User: What surface does this nanobody cover on its target, DNA-directed RNA polymerase subunit omega from Sulfurovum sp.?

Target: MRTEQLTAKAMEKVNFDKYLLANAVGKRAEKIANGAEVLLDYDTSGMKYTDIALREIAEGKITVSLEG

Starting nanobody: QVQLQESGGGLVQPGGSLRLSCAASGFTFSNQYMSWVRQAPEKGLEWVSTISPGGDETYYKDSVKGRFTVSRDNAKNTLYLQMNSLKPEDAAQYYCARTDYYDGILIIGNDSLRGQGTQVTVSS

The predicted pose of the binder on its target:
Amino acid sequence: MRTEQLTAKAMEKVNFDKYLLANAVGKRAEKIANGAEVLLDYDTSGMKYTDIALREIAEGKITVSLEG
Amino acid sequence: QVQLQESGGGLVQPGGSLRLSCAASGFTFSNQYMSWVRQAPEKGLEWVSTISPGGDETYYKDSVKGRFTVSRDNAKNTLYLQMNSLKPEDAAQYYCARTDYYDGILIIGNDSLRGQGTQVTVSS
């Protein structure tokens, strides 16, 4: 899946709330950088943490929600 | 390795009750926000409830408030969901998941979607 299509899919997952998506990507990327397990089932060597997090959201490996 | 195993689902009539359990291993359960999520046919994964590591903060999807109670027993590494006054719209496969929580934002890994979940069916 190309980057443009990936971002569009991730936006769908957050009901097109771009600030929620940006916050979720940033927080998840920080967790991965601090040693959290990557939830993609393919090799992510050489990928930026933010790109990994975006893929996790787009591919449904991470669910992002607001409480309420 | 991280393992989460859900149990306690079943068939109940509308208005009935069920208590779900989630047995956890492979991580420090007591340091972790934990969530219940559910998936009905043809629907995406839906957040239901979250509990803080110490059990002192609980959060619920608006449609389940007052009917569902999340709890945990950190000595047994177990998460619970007491579901009362069940409705047909509550029917789903239920999963527990580790959760990152920040200021109203829940980031929920789909670790439990690799497992079985537990089925809740509500029918007359």

Advisor: It covers a helical face and a neighbouring strand. The binder's CDR3 loop makes backbone hydrogen bonds along target residues Lys61 to Glu67 and lays side chains against the helix from Leu20 to Lys31. Numbering is sequential along each chain, not by an antibody scheme. All structures and binding outcomes here are computer predictions rather than measurements.

User: What do D100S and N110R do together? Binder Asp100 forms a salt bridge with target Lys31, and Asn110 hydrogen-bonds to target Gly60, Lys61 and Thr63.

Advisor: They are expected to reduce affinity sharply, and no reliable binding mode emerges. Losing either polar anchor could be responsible.

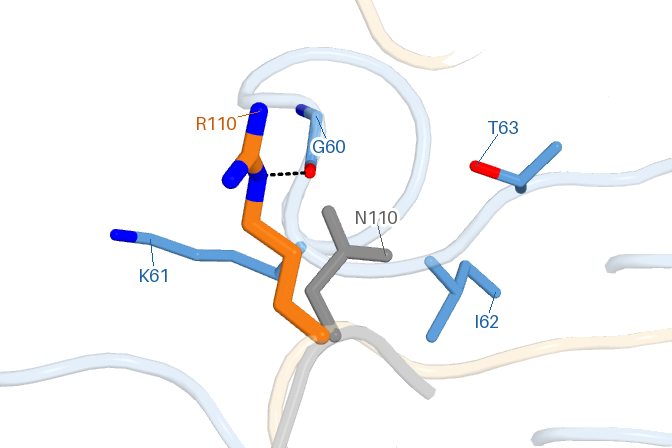
N110R near target Gly60, Lys61 and Thr63, with the old side chain gray, the new one orange and target residues blue. Each close-up shows one of several predicted models, with close polar atoms joined by dashes; the description keeps to bonds found in a majority of the models.

User: And G104A? The glycine's backbone bonds to target Glu67.

Advisor: This substitution is expected to reduce affinity. Alanine keeps the bond and adds contact with Glu67, so the contacts don't explain it. Perhaps the loop needs glycine's flexibility.

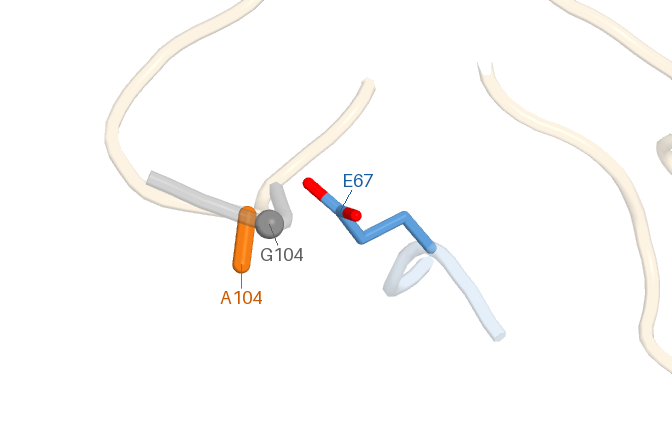
G104A beside target Glu67.

User: Binder Ile105 rests on target Leu20 and Asn23. What about I105K?

Advisor: Predicted affinity is greatly reduced, and the binder's placement becomes uncertain. A charge probably suits this partly hydrophobic patch poorly.

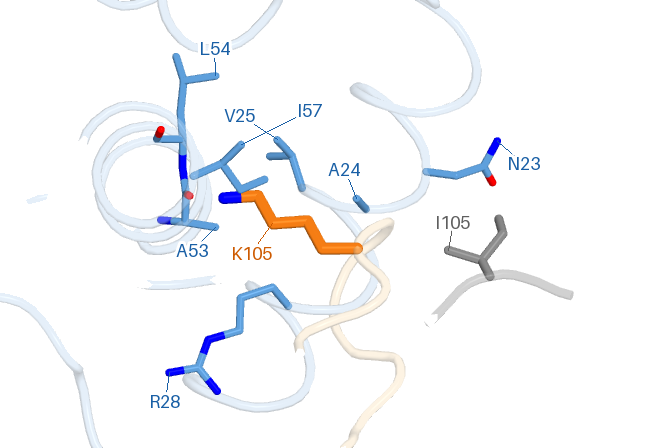
I105K overlaid on the earlier pose, near target Asn23, Ala24 and Arg28.

User: What of Y102H with L106F? Tyr102 touches target Lys27, while Leu106 contacts target Ser65 and Glu67.

Advisor: The pair is expected to reduce affinity severely, leaving no dependable complex. Histidine may cover the lysine less well, or phenylalanine may crowd the strand.

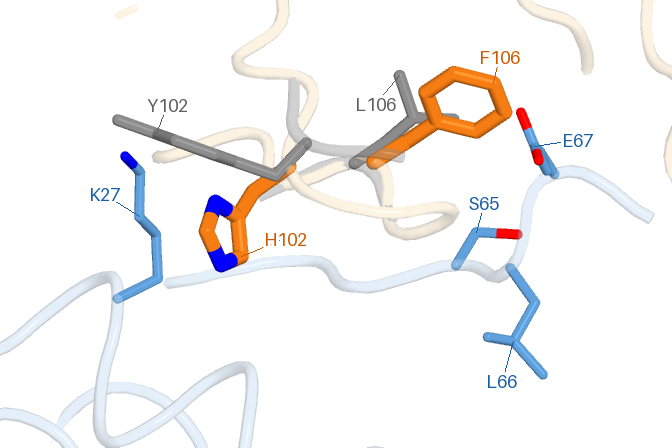
Y102H and L106F with target Lys27, Ser65 and Glu67.

User: And P53A with Y102F? Pro53 has no lasting target contact, and Tyr102 lies against target Lys27.

Advisor: This variant is expected to enhance affinity and becomes the best design so far. Phe102 touches target Asn23 as well as Lys27, while Ala53 makes no consistent contact. The less polar ring may settle better on the helix, though either substitution could contribute.

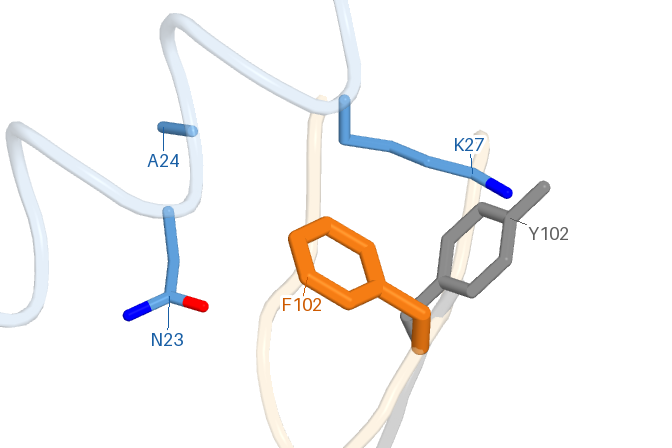
Y102F beside target Asn23 and Lys27.

User: Binder Gly109 only grazes target Lys61 and Ile62. What does G109L do?

Advisor: It is expected to enhance affinity and is carried forward. Leucine reaches target Leu39, probably burying hydrophobic surface that glycine leaves open.

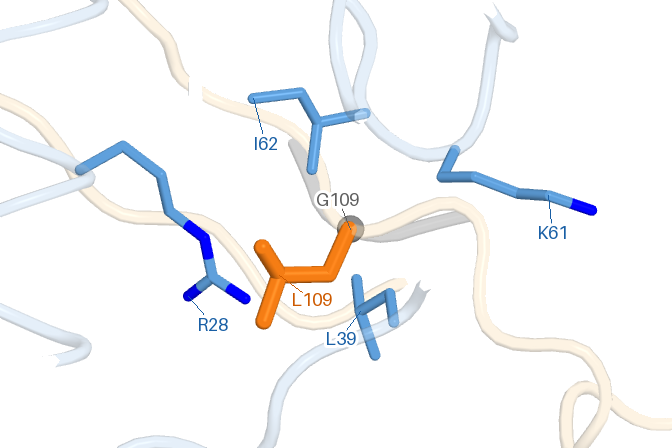
G109L among target Leu39, Lys61 and Ile62.

User: How about L106R, where leucine lies over target Ser65 and Glu67?

Advisor: Expect much reduced affinity, with no trustworthy docking. Despite the nearby glutamate, the site seems to prefer a compact nonpolar side chain.

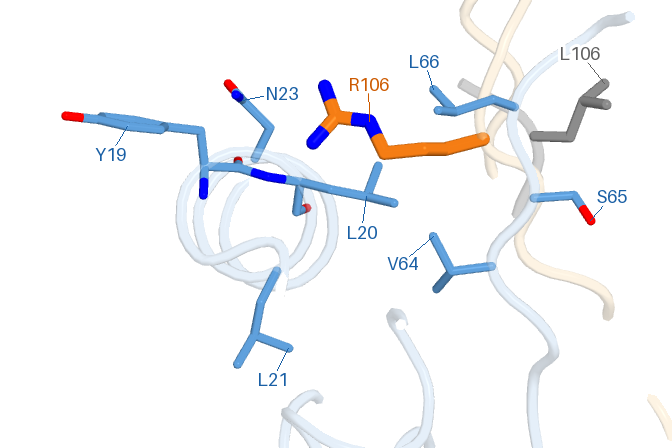
L106R overlaid on the earlier pose, near target Leu20, Ser65 and Leu66.

User: What if D100Y accompanies L109Y? Asp100 pairs with target Lys31, and Leu109 meets target Leu39.

Advisor: Together they are expected to reduce affinity. Tyr100 touches target Lys27 and Lys31, and Tyr109 touches target Leu39 and Ile62. The salt bridge disappears, however, and binder Ile107 leaves Lys27, losses that may outweigh the added packing.

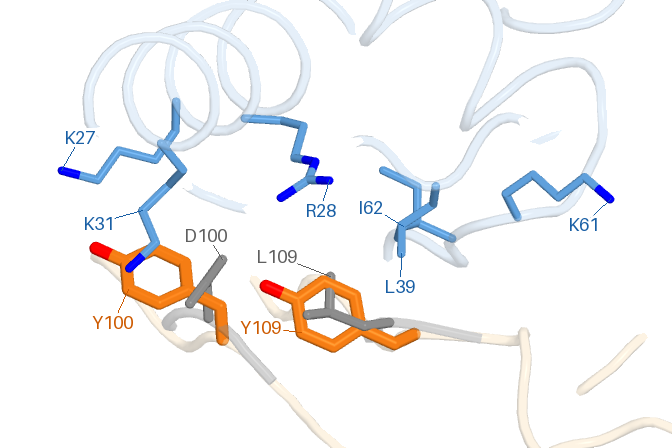
D100Y and L109Y with target Lys27, Lys31, Leu39 and Ile62.

User: In CDR2, Tyr59 leans on target Glu67. Does Y59H matter?

Advisor: Predicted affinity is essentially unchanged, so tyrosine stays. Histidine keeps the contact and adds a hydrogen bond to Glu67, which may merely replace one with water.

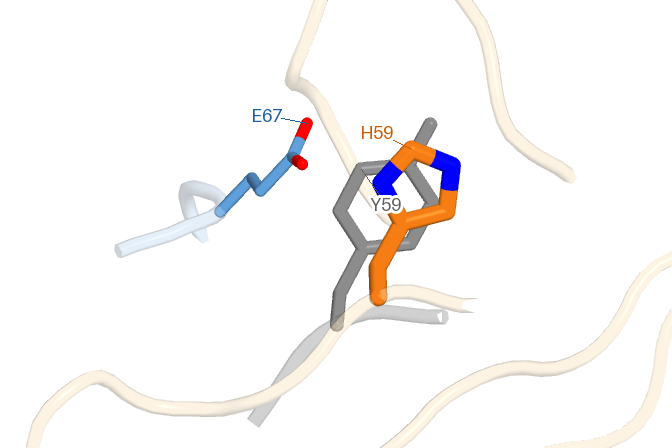
Y59H beside target Glu67.

User: And L106I? Leucine bonds to the backbone of target Ser65 and touches Glu67.

Advisor: Isoleucine is expected to enhance affinity, and it joins the best design so far. It keeps those contacts and adds target Leu66, while framework Leu45 gains target Thr63. Its beta-branched shape may favor the extended backbone needed for strand pairing.

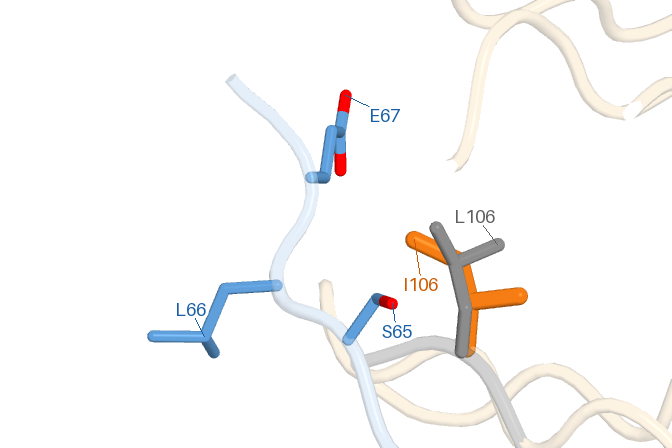
L106I along target Ser65, Leu66 and Glu67.

User: What about G104L with D111L? Gly104 bonds to target Glu67, and Asp111 touches target Leu39 near the like-charged Glu37.

Advisor: A large reduction in affinity is expected, and the complex is poorly defined. Given G104A, bulk at 104 may override any relief of charge repulsion, but the effects aren't separated.

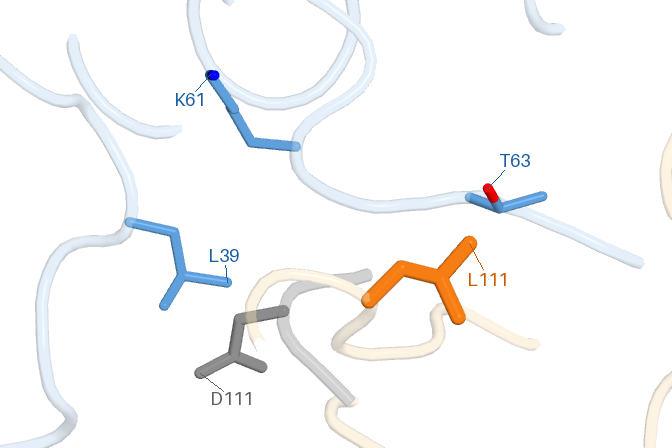
D111L overlaid on the earlier pose, near target Leu39, Lys61 and Thr63.

User: And I105W with I108N? Ile105 contacts target Leu20 and Asn23, while Ile108 sits against target Thr63 and bonds to its backbone.

Advisor: These are expected to reduce affinity substantially. Tryptophan adds target Tyr19 and Leu66, but Asn108 keeps only the backbone bond, and binder Ile106 and Ile107 lose target Leu66 and Lys27, respectively. The big ring may displace its neighbours, or the packing at 108 may be missed.

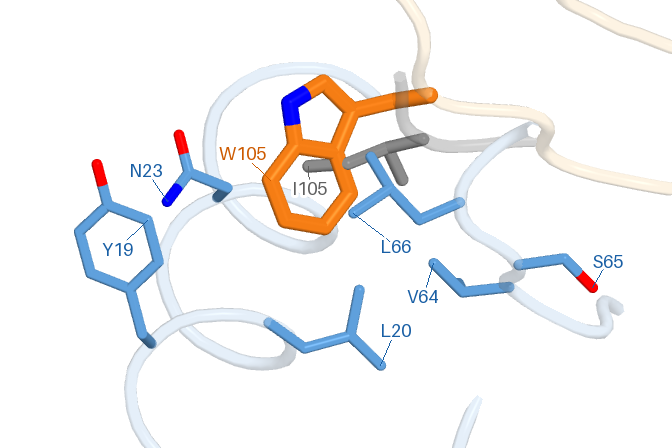
I105W among target Tyr19, Leu20, Asn23 and Leu66.

User: Binder Ile106 spans target Ser65 to Glu67. What happens with I106S?

Advisor: Modelled affinity is heavily reduced, with no convincing bound arrangement. Serine is probably too small and polar to replace that packing.

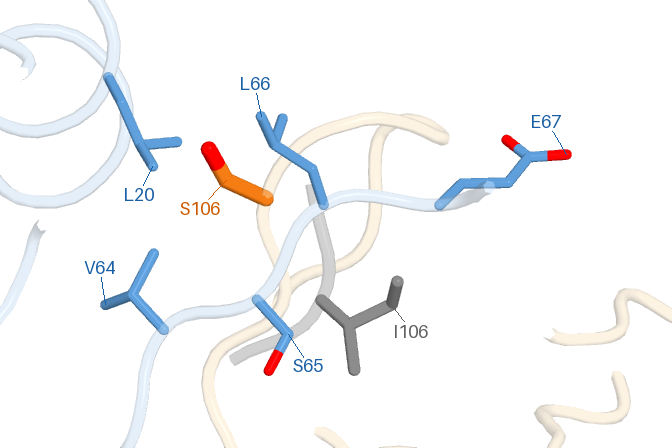
I106S overlaid on the earlier pose, along target Ser65 to Glu67.

User: What about A53P with L109I? Ala53 lacks a regular target partner, and Leu109 touches target Leu39.

Advisor: This variant is expected to reduce affinity. Pro53 likewise lacks a partner and Ile109 still meets Leu39, but binder Asp111 loses that contact. Altered branching may shift the loop, or proline may act indirectly.

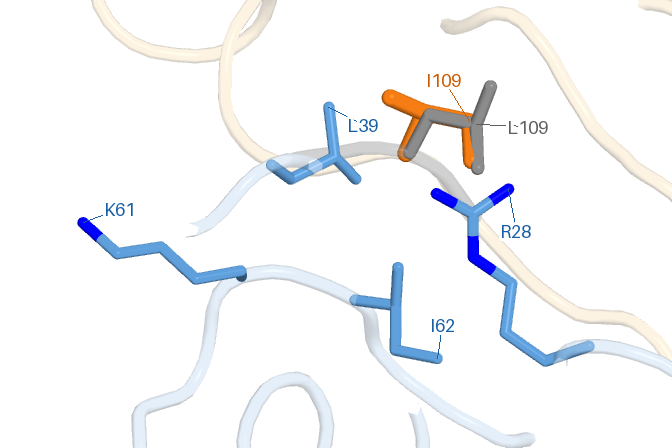
L109I near target Leu39 and Ile62.

User: And I106P, replacing the isoleucine along target Ser65, Leu66 and Glu67?

Advisor: Proline is expected to reduce affinity drastically. A backbone bond to Ser65 survives, but the Glu67 contact goes, and binder Leu45 leaves target Thr63. Its rigid ring and missing amide hydrogen probably suit strand pairing badly.

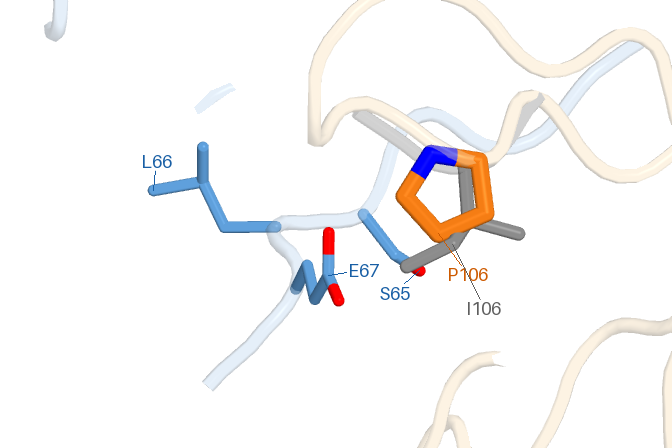
I106P along target Ser65, Leu66 and Glu67.

User: Binder Asp100 now forms salt bridges with target Arg28 and Lys31. What does D100E do?

Advisor: Enhanced affinity is expected, making this the best design so far. Glutamate lies against both residues, with a salt bridge to Arg28 alone. Its extra length may improve packing while preserving the charge.

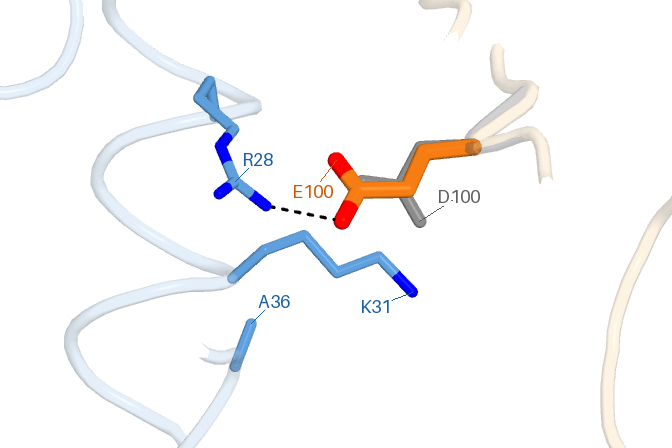
D100E beside target Arg28 and Lys31.

User: What of E100D with Y101R? Glu100 contacts target Arg28 and Lys31, and Tyr101 hydrogen-bonds to target Glu67.

Advisor: The combination is expected to reduce affinity. Arg101 gains a salt bridge to Glu67, while Asp100 pairs only with Lys31. Undoing D100E probably contributes, leaving arginine's own effect unclear.

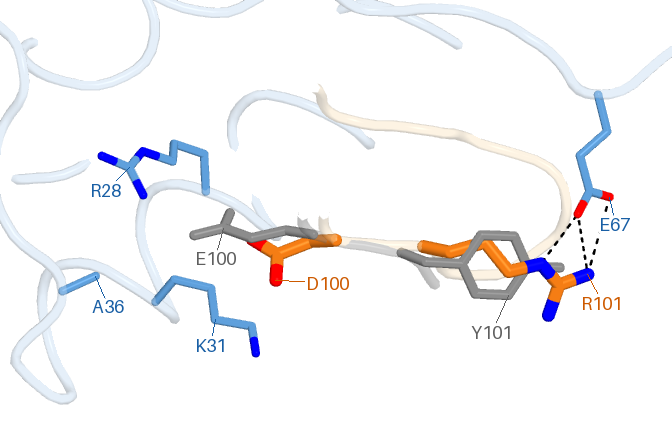
E100D and Y101R with target Arg28, Lys31 and Glu67.

User: And L109D, where leucine covers target Leu39?

Advisor: It is expected to reduce affinity steeply. Aspartate still touches Leu39, and binder Arg98 gains a salt bridge to target Glu37, but placing a charge against leucine likely costs more.

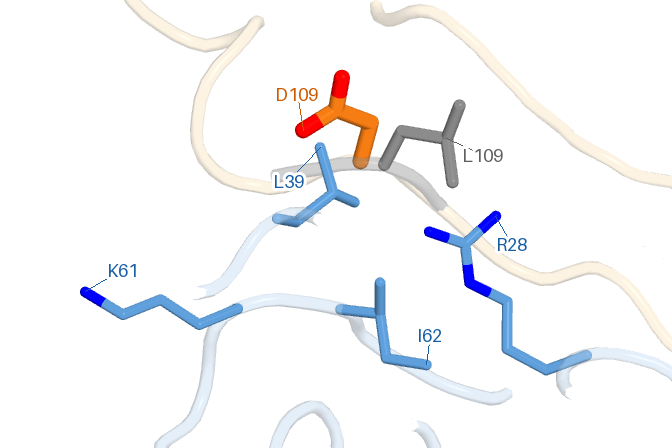
L109D near target Leu39 and Ile62.

User: Which design comes out best overall?

Advisor: The one carrying P53A, D100E, Y102F, L106I and G109L, which together are expected to enhance affinity greatly over the start.

Its sequence: QVQLQESGGGLVQPGGSLRLSCAASGFTFSNQYMSWVRQAPEKGLEWVSTISAGGDETYYKDSVKGRFTVSRDNAKNTLYLQMNSLKPEDAAQYYCARTEYFDGIIIILNDSLRGQGTQVTVSS

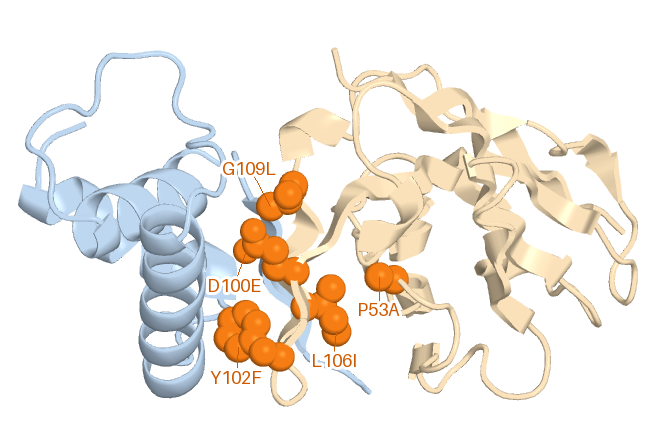
The final complex, with the target pale blue, the binder pale orange and substituted side chains as orange spheres.

User: What does this target want from a binder?

Advisor: The predictions favor a CDR3 that pairs with the target strand, with binder positions 104, 106, 108 and 110 bonding to the backbones of target Glu67, Ser65, Thr63 and Lys61. Around that pairing they favor fitted hydrophobic side chains: isoleucine at 105 against target Leu20, isoleucine at 106 along the strand, and leucine at 109 against target Leu39. Glycine is preferred at 104, and glutamate at 100 facing target Arg28 and Lys31. Support for binder Tyr101, Phe102, Ile108 and Asn110 comes only from paired substitutions.

The predictions disfavor lysine at 105, aspartate at 109, and arginine, serine or proline at 106. Bulkier rings also call for caution, since added contacts can come with lower predicted affinity.